Scientist: The target is a Deinococcus transcriptional regulator, the AbiEi antitoxin of a type IV toxin-antitoxin system: MSRSPLPVSQERTRLLFETADQQSGYFTARQAEHAGYSRRLHTHYVGIGAWRRTASGVYRLRDYPWSEDEQFVQLSLWSRDAHDEPQAVVSHDTALRLHDLSDIDSARIHLTIPSTFRKIAPQGVVLHKGKVSPRDRQLRAGYTVTTPARTLVDAAKSPLSPEHLNSAVREAITRGLVRTRTLLQAVEELPPEAASRLIAALTHMPPAEVA

The starting nanobody, numbered sequentially along its chain, is: QVQLVESGGGLVQAGGSLRLSCAASGNISNAFEMGWYRQTPGSQRELVATIAFFNGKVAGNTNYVDSVKGRFTISGDNAKNTVYLQMSSLKPEDTAVYYCNLRMVDEDRNGVEAYWGQGTQVTVSS

Backbone model:
Amino acid sequence: MSRSPLPVSQERTRLLFETADQQSGYFTARQAEHAGYSRRLHTHYVGIGAWRRTASGVYRLRDYPWSEDEQFVQLSLWSRDAHDEPQAVVSHDTALRLHDLSDIDSARIHLTIPSTFRKIAPQGVVLHKGKVSPRDRQLRAGYTVTTPARTLVDAAKSPLSPEHLNSAVREAITRGLVRTRTLLQAVEELPPEAASRLIAALTHMPPAEVA
Amino acid sequence: QVQLVESGGGLVQAGGSLRLSCAASGNISNAFEMGWYRQTPGSQRELVATIAFFNGKVAGNTNYVDSVKGRFTISGDNAKNTVYLQMSSLKPEDTAVYYCNLRMVDEDRNGVEAYWGQGTQVTVSS
């Protein structure tokens, strides 16, 4: 039996869900258009309550399950450029928490953005200017976070206490989130103070002692 | 197998100077730090000074305990795989056994290894 074409409404529903499912239930107006939803359909689905508009050009499926990471998805989409590409990477103290490398409960969310970024930070958000190459970020469901190695490098440059930095390094190495060699390679390009902090953190690790 | 050999300890009057040496033998290409610690009876070993290594070679990153800043200088000689502790303006409080330490990356276990010398006595008389 030959396959019948899916009705337009079934196909666009499937495509939108695939996009939203990758982003914790969120999607942009442009993403909805690519899935086959005209701008008039955006108004319709918000009006009947199937979509919730959370910001200009940003929507959420009403029935998608809640997750505590939704705030990072919203900030990622907020940070998008004219090509609909998110510019922010979750970093610093927030990335330490997301990697389970810190138990500090900060009220502020830390993002790293390119030096050309011009949007004003929402309340409760700290923006750090810097480059984060693709190898230094990990994809989550609708946002990116700095890798464990880059997170520790950023932490070494920050006011984070020596005790918290040492604990984060030890935990990351012990859990296999980062290779010790990788941290040492990063140290070569750091300012002397940050380099010394990472070396000290390695020194505080319990070594296999050899006589 | 890495071994550390210390030299240069001894008895000196307050205000005097000593130079400690620590020569490392074996493959230290994975070393990231060498340094000096000191210990008095009944106490834990105390960090004195460290110097960083990158790719088995001395770098310029140093660290000192506050009580020796301005009086002690750590340095290295890559040709000899040796670090030095130049101690000046010595005080009776500096009297201790001084131990050389080397720390290396352990790639196989994703961790660190530490090596210690046997120690050299420094005694500063009043």

Colleague: All structures and binding effects here come from computation, not measurement.

Scientist: What does Asn110Ile do? This CDR3 asparagine hydrogen-bonds to the target's backbone at Ile173, Val178 and Thr180.

Colleague: It gives a predicted loss. The pose shifts, and Ile110 rests against the target's Thr174. Isoleucine's side chain cannot hydrogen-bond, so the loop probably loses an anchor.

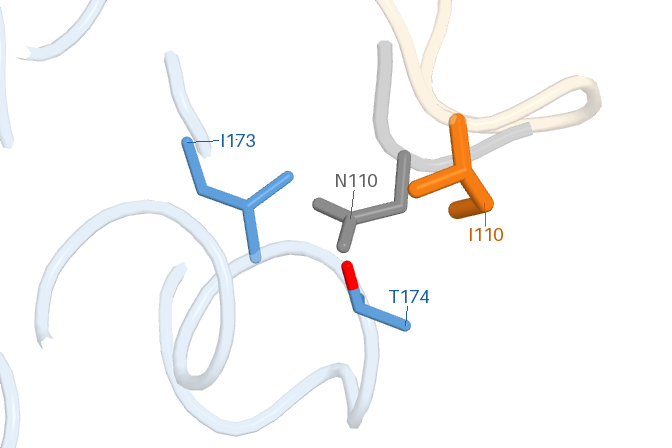
Asn110Ile near target Ile173 and Thr174, with the old binder overlaid on the new pose (old side chain gray, new orange, target residues blue). Here and below, any dashes link polar atoms that lie close in one sampled model; only those that persist from model to model count as bonds in the text.

Scientist: And Phe54Ile, in CDR2? The ring lies against the target's Val187, Glu188 and Ile199.

Colleague: Predicted binding is improved, making this the baseline. Ile54 keeps the Val187 and Glu188 contacts, and the binder's Asn61 gains a hydrogen bond to target Ser196. A smaller hydrophobic group may let the loop settle better.

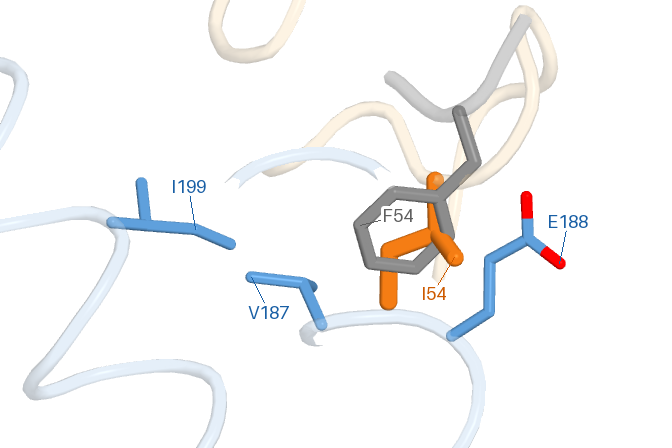
Phe54Ile with target Val187, Glu188 and Ile199.

Scientist: What about Ile54Ala, at that same spot beside Val187 and Glu188?

Colleague: That mutant underperforms in silico. Alanine only grazes Glu188, suggesting that the position needs enough side chain to reach the target's helix.

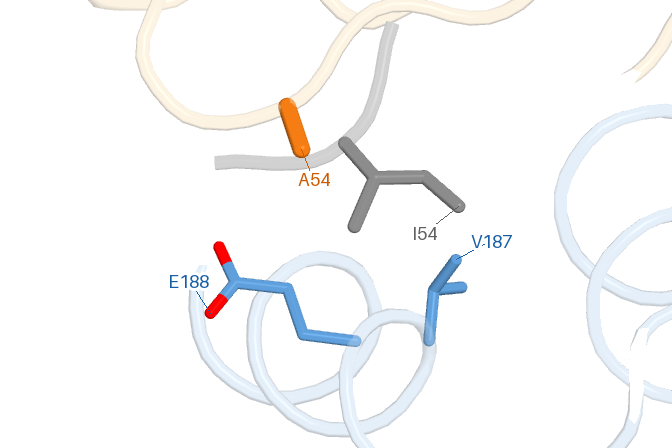
Ile54Ala beside target Val187 and Glu188.

Scientist: How does Asn110Met fare? The asparagine still bonds to the target's backbone and leans on its Arg179.

Colleague: The predicted loss is large. Met110 meets target Thr174 in a shifted pose, and the binder's Glu107 loses its backbone hydrogen bond to target Arg179. Flexible or branched, a hydrophobic side chain seems a poor substitute for the amide.

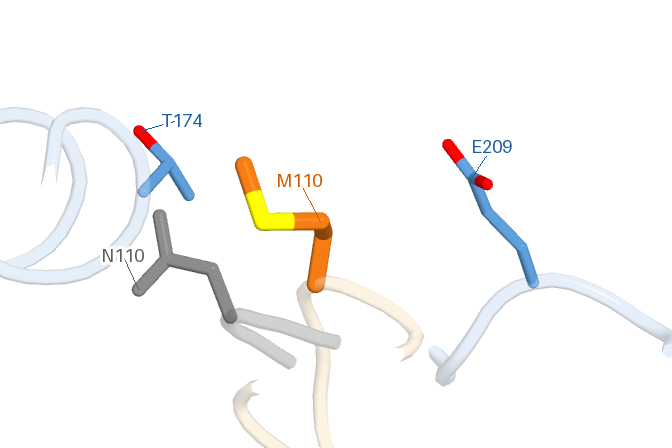
Asn110Met with target Thr174 and Glu209, the old binder superimposed on the new pose.

Scientist: In CDR2, Ala52 just brushes the target's Ile199. What happens with Ala52Gln?

Colleague: The calculation favors it, and it becomes the baseline. Gln52 hydrogen-bonds to both the side chain and backbone of target Ser196, and lies against Ile199. It apparently spans a gap and brings an amide to polar partners.

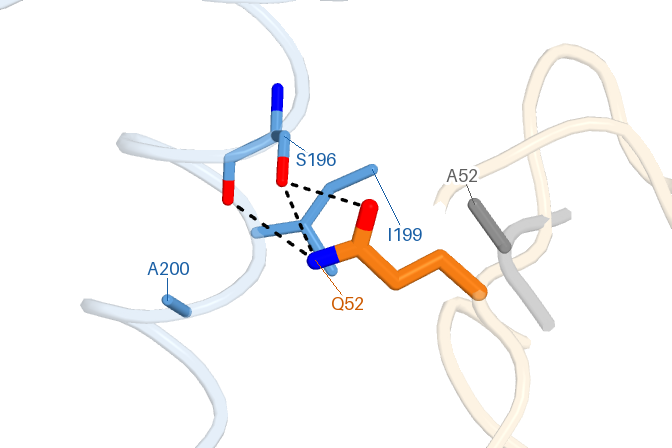
Ala52Gln with target Ser196, Ile199 and Ala200.

Scientist: Take Phe32Leu/Phe53Met/Arg103Tyr/Asn110Val. On the target, CDR1's Phe32 covers Ile199, Leu202 and Thr203, Phe53 skims Ile199, Arg103 bonds to Thr203's backbone, and Asn110 has its backbone partners.

Colleague: This is expected to be a weaker binder. Leu32 and Met53 keep similar contacts, but Tyr103 and Val110 trade hydrogen bonds for packing, and the pose moves. Earlier mutants make Asn110Val a suspect, though its effect isn't isolated.

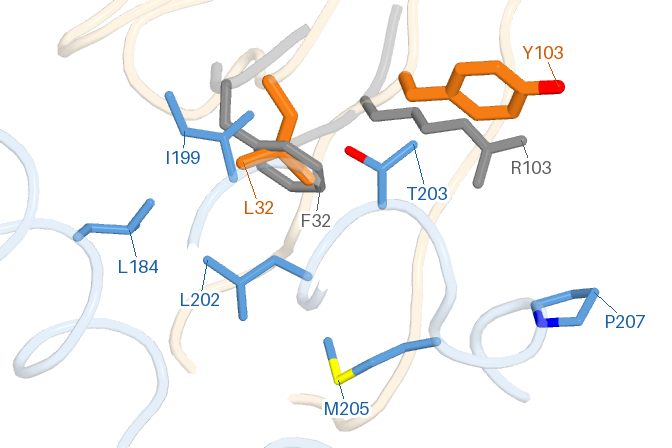
Phe32Leu and Arg103Tyr amid target Leu184, Ile199, Leu202, Thr203, Met205 and Pro207.

Scientist: Glu33 in CDR1 touches and hydrogen-bonds to the target's Thr203. What does Glu33Ser change?

Colleague: Predicted binding is sharply reduced. Ser33 hardly reaches Thr203, and the binder's Gln52 loses its hydrogen bonds to target Ser196. The longer side chain may help seat both loops against this helix.

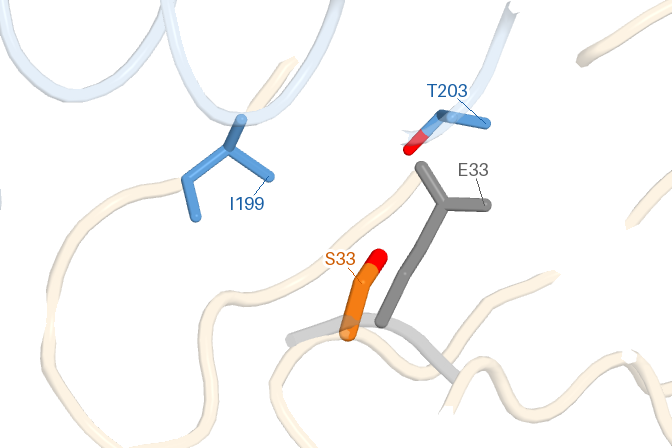
Glu33Ser near target Ile199 and Thr203.

Scientist: What about Phe32Ile/Glu33Gln/Asn55Ser/Glu113Ala? Phe32 and Glu33 meet the target around Thr203, Asn55 rests on its Glu188, and Glu113 on its Ala208 and Val210.

Colleague: The combination outperforms in silico and is carried forward as the baseline. Ile32 keeps the ring's partners, Gln33 touches Thr203 without the hydrogen bond, and Ser55 and Ala113 make only faint contact. The binder's Ile54 moves from target Val187 toward Ser196. No swap can be credited alone, but position 33 may need length more than charge.

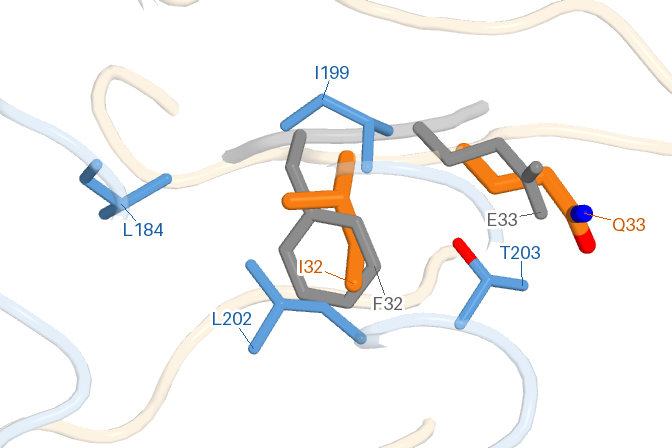
Phe32Ile and Glu33Gln with target Leu184, Ile199, Leu202 and Thr203.

Scientist: At the end of CDR3, Tyr115 sits against the target's Val210. Does Tyr115Phe matter?

Colleague: Predicted binding is essentially unchanged, so the baseline keeps tyrosine. Phe115 makes the same contact, which suggests the hydroxyl adds little.

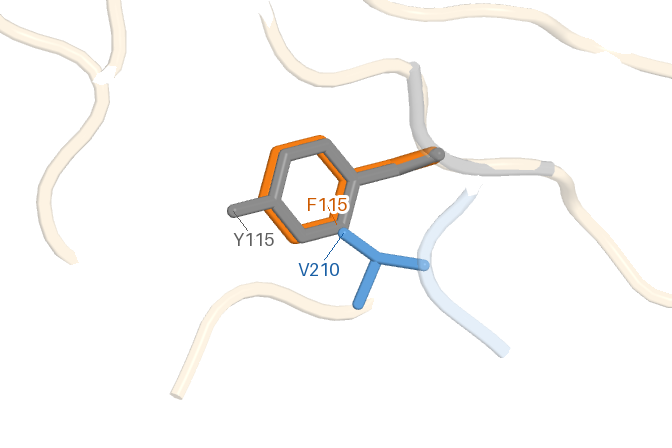
Tyr115Phe beside target Val210.

Scientist: Consider Gln52Arg/Asp106Ile/Arg109Trp/Val112Phe. Gln52 bonds to target Ser196, Asp106 grazes Thr180, and Arg109 has no lasting partner. Val112 touches target Pro207 and pairs backbones with Ala208.

Colleague: The calculation strongly disfavors it. No reliable binding arrangement emerges, so contacts cannot explain the result. Losing the Gln52 amide or crowding CDR3 with large rings could contribute.

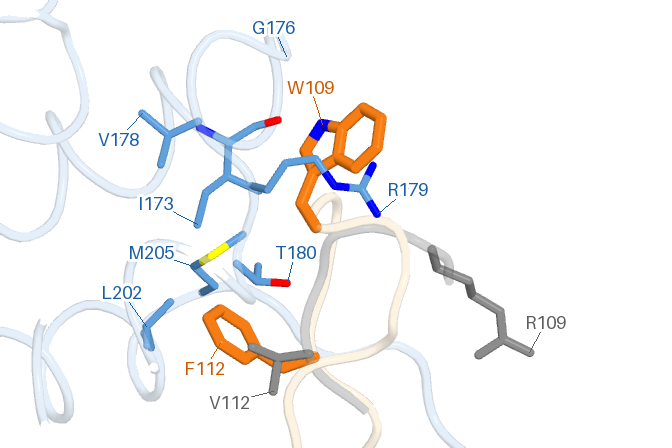
Val112Phe and Arg109Trp overlaid on the baseline pose, near target Ile173, Val178, Arg179, Thr180, Leu202 and Met205.

Scientist: And Ile32Tyr/Gln52Ser/Ile54Tyr/Glu107Tyr? On the target, Ile32 covers Ile199, Leu202 and Thr203, Gln52 bonds to Ser196, and Ile54 touches Ala195 and Ser196. Glu107 lies on Arg181, its backbone bonded to Arg179.

Colleague: It is expected to be a much weaker binder, and its placement is uncertain. The tyrosines might crowd the interface, while Ser52 may fall short of Ser196, but those possibilities can't be separated.

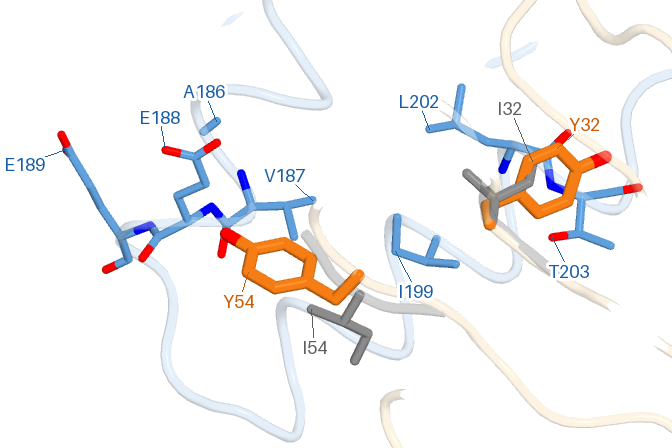
Ile54Tyr and Ile32Tyr placed on the baseline pose, with target Val187, Glu188, Ile199, Leu202 and Thr203.

Scientist: How about Tyr115Arg, putting a charge where the ring meets target Val210?

Colleague: The calculation rates it about level with the baseline, which stays. Arg115 also lies against Val210, though the binder's Asn110 loses its bond to the side chain of target Thr180. Arginine's aliphatic stem probably stands in for the ring.

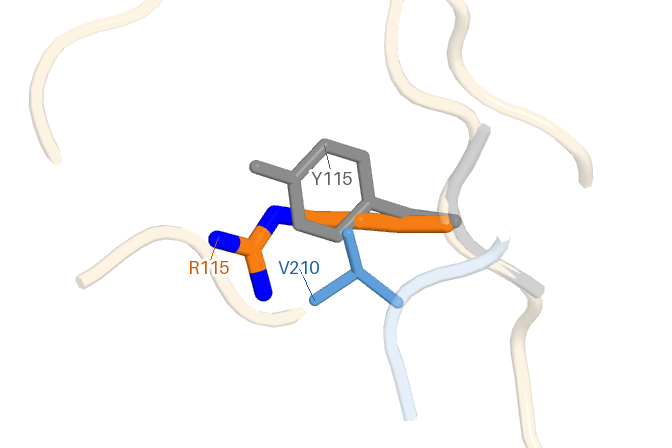
Tyr115Arg next to target Val210.

Scientist: What does Val112Tyr do? The valine touches target Pro207, with its backbone bonded to Ala208.

Colleague: Predicted binding is reduced. Tyr112 keeps that bond, spreads along the target from Leu202 to Pro207, and hydrogen-bonds to the backbone of Thr203 and Met205. However, the binder's Ile32 loses target Leu202, and its Arg103 loses Pro207. The ring may displace its neighbors, costing more than its new contacts provide.

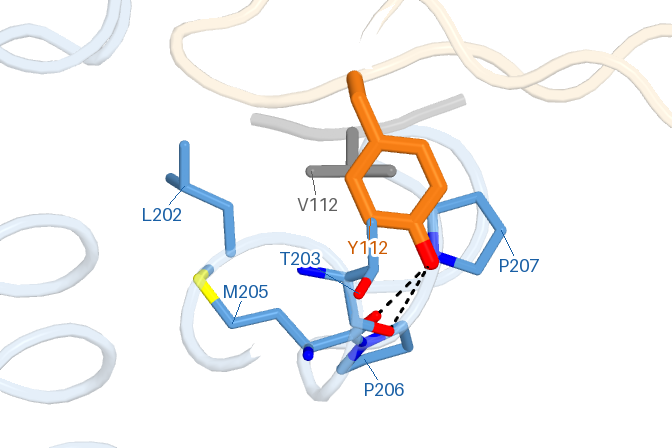
Val112Tyr among target Leu202, Thr203, Met205, Pro206 and Pro207.

Scientist: And Tyr115Lys, again replacing the ring against target Val210?

Colleague: There is no appreciable predicted change, and the baseline stands. Lys115 exchanges that contact for a hydrogen bond to the backbone of target Ala211, while the binder's Asn110 again loses Thr180's side chain. This position at the target's tail appears tolerant.

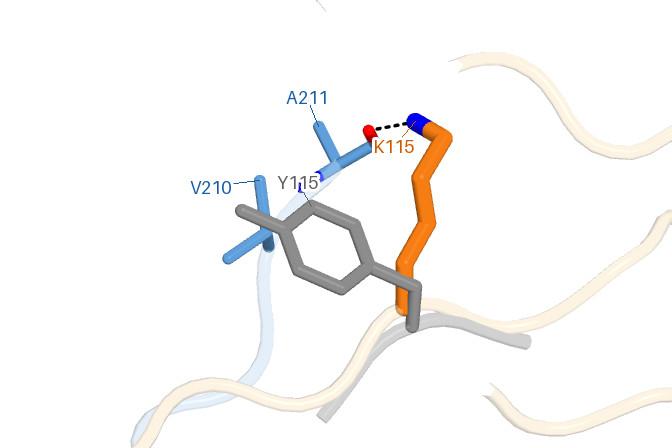
Tyr115Lys with target Val210 and Ala211.

Scientist: Take Phe53Gly/Gly111Phe/Ala114Ser/Tyr115Gly. Phe53 and Gly111 lightly touch target Ile199 and Thr180, respectively. Ala114 rests on target Pro207 and pairs backbones with Ala208 and Val210, beside Tyr115.

Colleague: This mutant underperforms badly in silico, with no dependable pose to inspect. Adding and removing glycines could alter the loops' shapes, but the cause is unresolved.

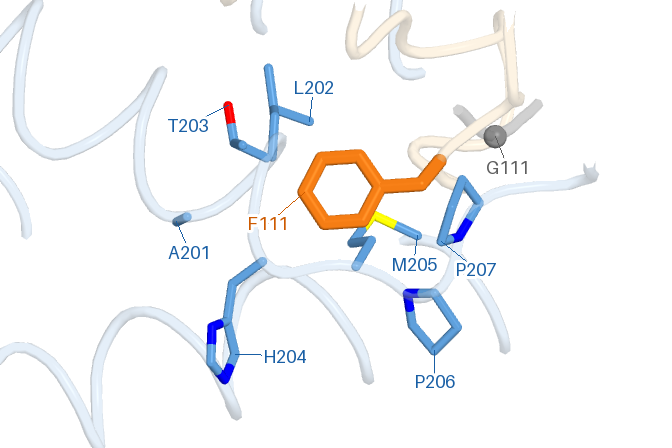
Gly111Phe superimposed on the baseline pose, beside target residues Ala201 through Pro207.

Scientist: What of Ile32Tyr/Glu107Arg/Asn110Val/Tyr115Phe? Ile32 meets the target around Leu202, Glu107 lies by its Arg179 and Arg181, Asn110 bonds to its backbone, and Tyr115 touches its Val210.

Colleague: It brings a large predicted loss, and no convincing complex forms in the model. Tyr115Phe was neutral alone, so the others are likelier causes. Valine lacks the amide, and Arg107 could be repelled by the target's arginines.

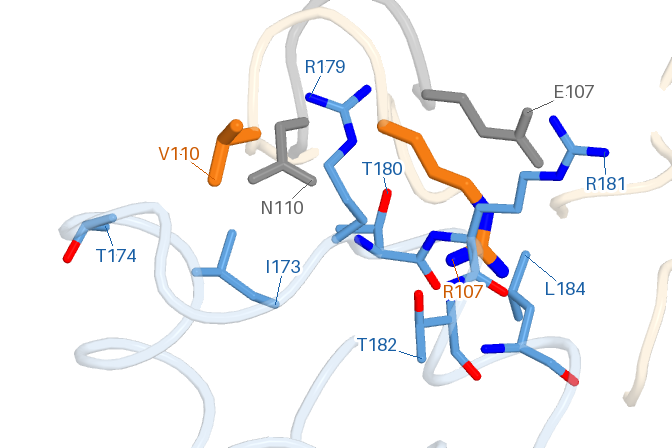
Asn110Val and Glu107Arg overlaid on the baseline pose, near target Ile173, Thr174, Arg179, Thr180 and Arg181.

Scientist: Which design comes out best overall?

Colleague: The one carrying Phe32Ile/Glu33Gln/Ala52Gln/Phe54Ile/Asn55Ser/Glu113Ala. It is predicted to bind far better than the start, with a confidently modelled interface: QVQLVESGGGLVQAGGSLRLSCAASGNISNAIQMGWYRQTPGSQRELVATIQFISGKVAGNTNYVDSVKGRFTISGDNAKNTVYLQMSSLKPEDTAVYYCNLRMVDEDRNGVAAYWGQGTQVTVSS

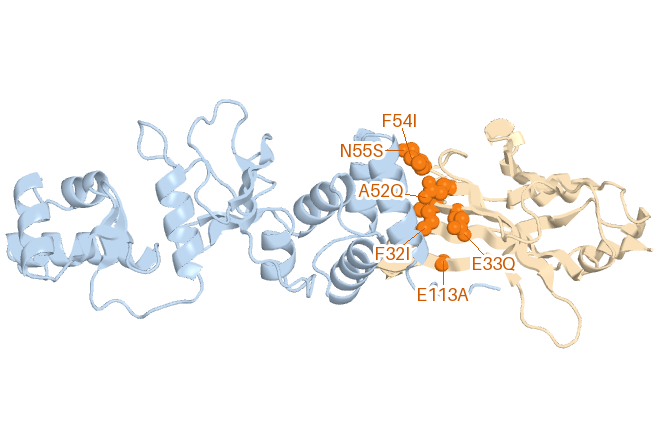
The whole final complex, with the target pale blue, the binder pale orange and the changed side chains as orange spheres.

Scientist: So what does this target want from a binder?

Colleague: The predictions favor polar anchors with moderately sized packing residues. The binder's Asn110 supplies an amide to the target's backbone at Ile173, Val178 and Thr180, and its Gln52 supplies one to Ser196. Position 54 does best with isoleucine among the residues tried. Position 32 accommodates a hydrophobic side chain against target Ile199 and Leu202, while 33 seems to need the reach of glutamate or glutamine toward Thr203.

In CDR3, the preferred model keeps Arg103 bonded to target Thr203 and Glu107 beside the target's arginines, though neither was changed alone. Val112 and Ala114 pair backbones with the target's tail, while 115 accepts aromatic or long basic residues.

The calculations argue against hydrophobic replacements at 110, very short side chains at 33 or 54, and a bulky tyrosine at 112, even when it adds contacts.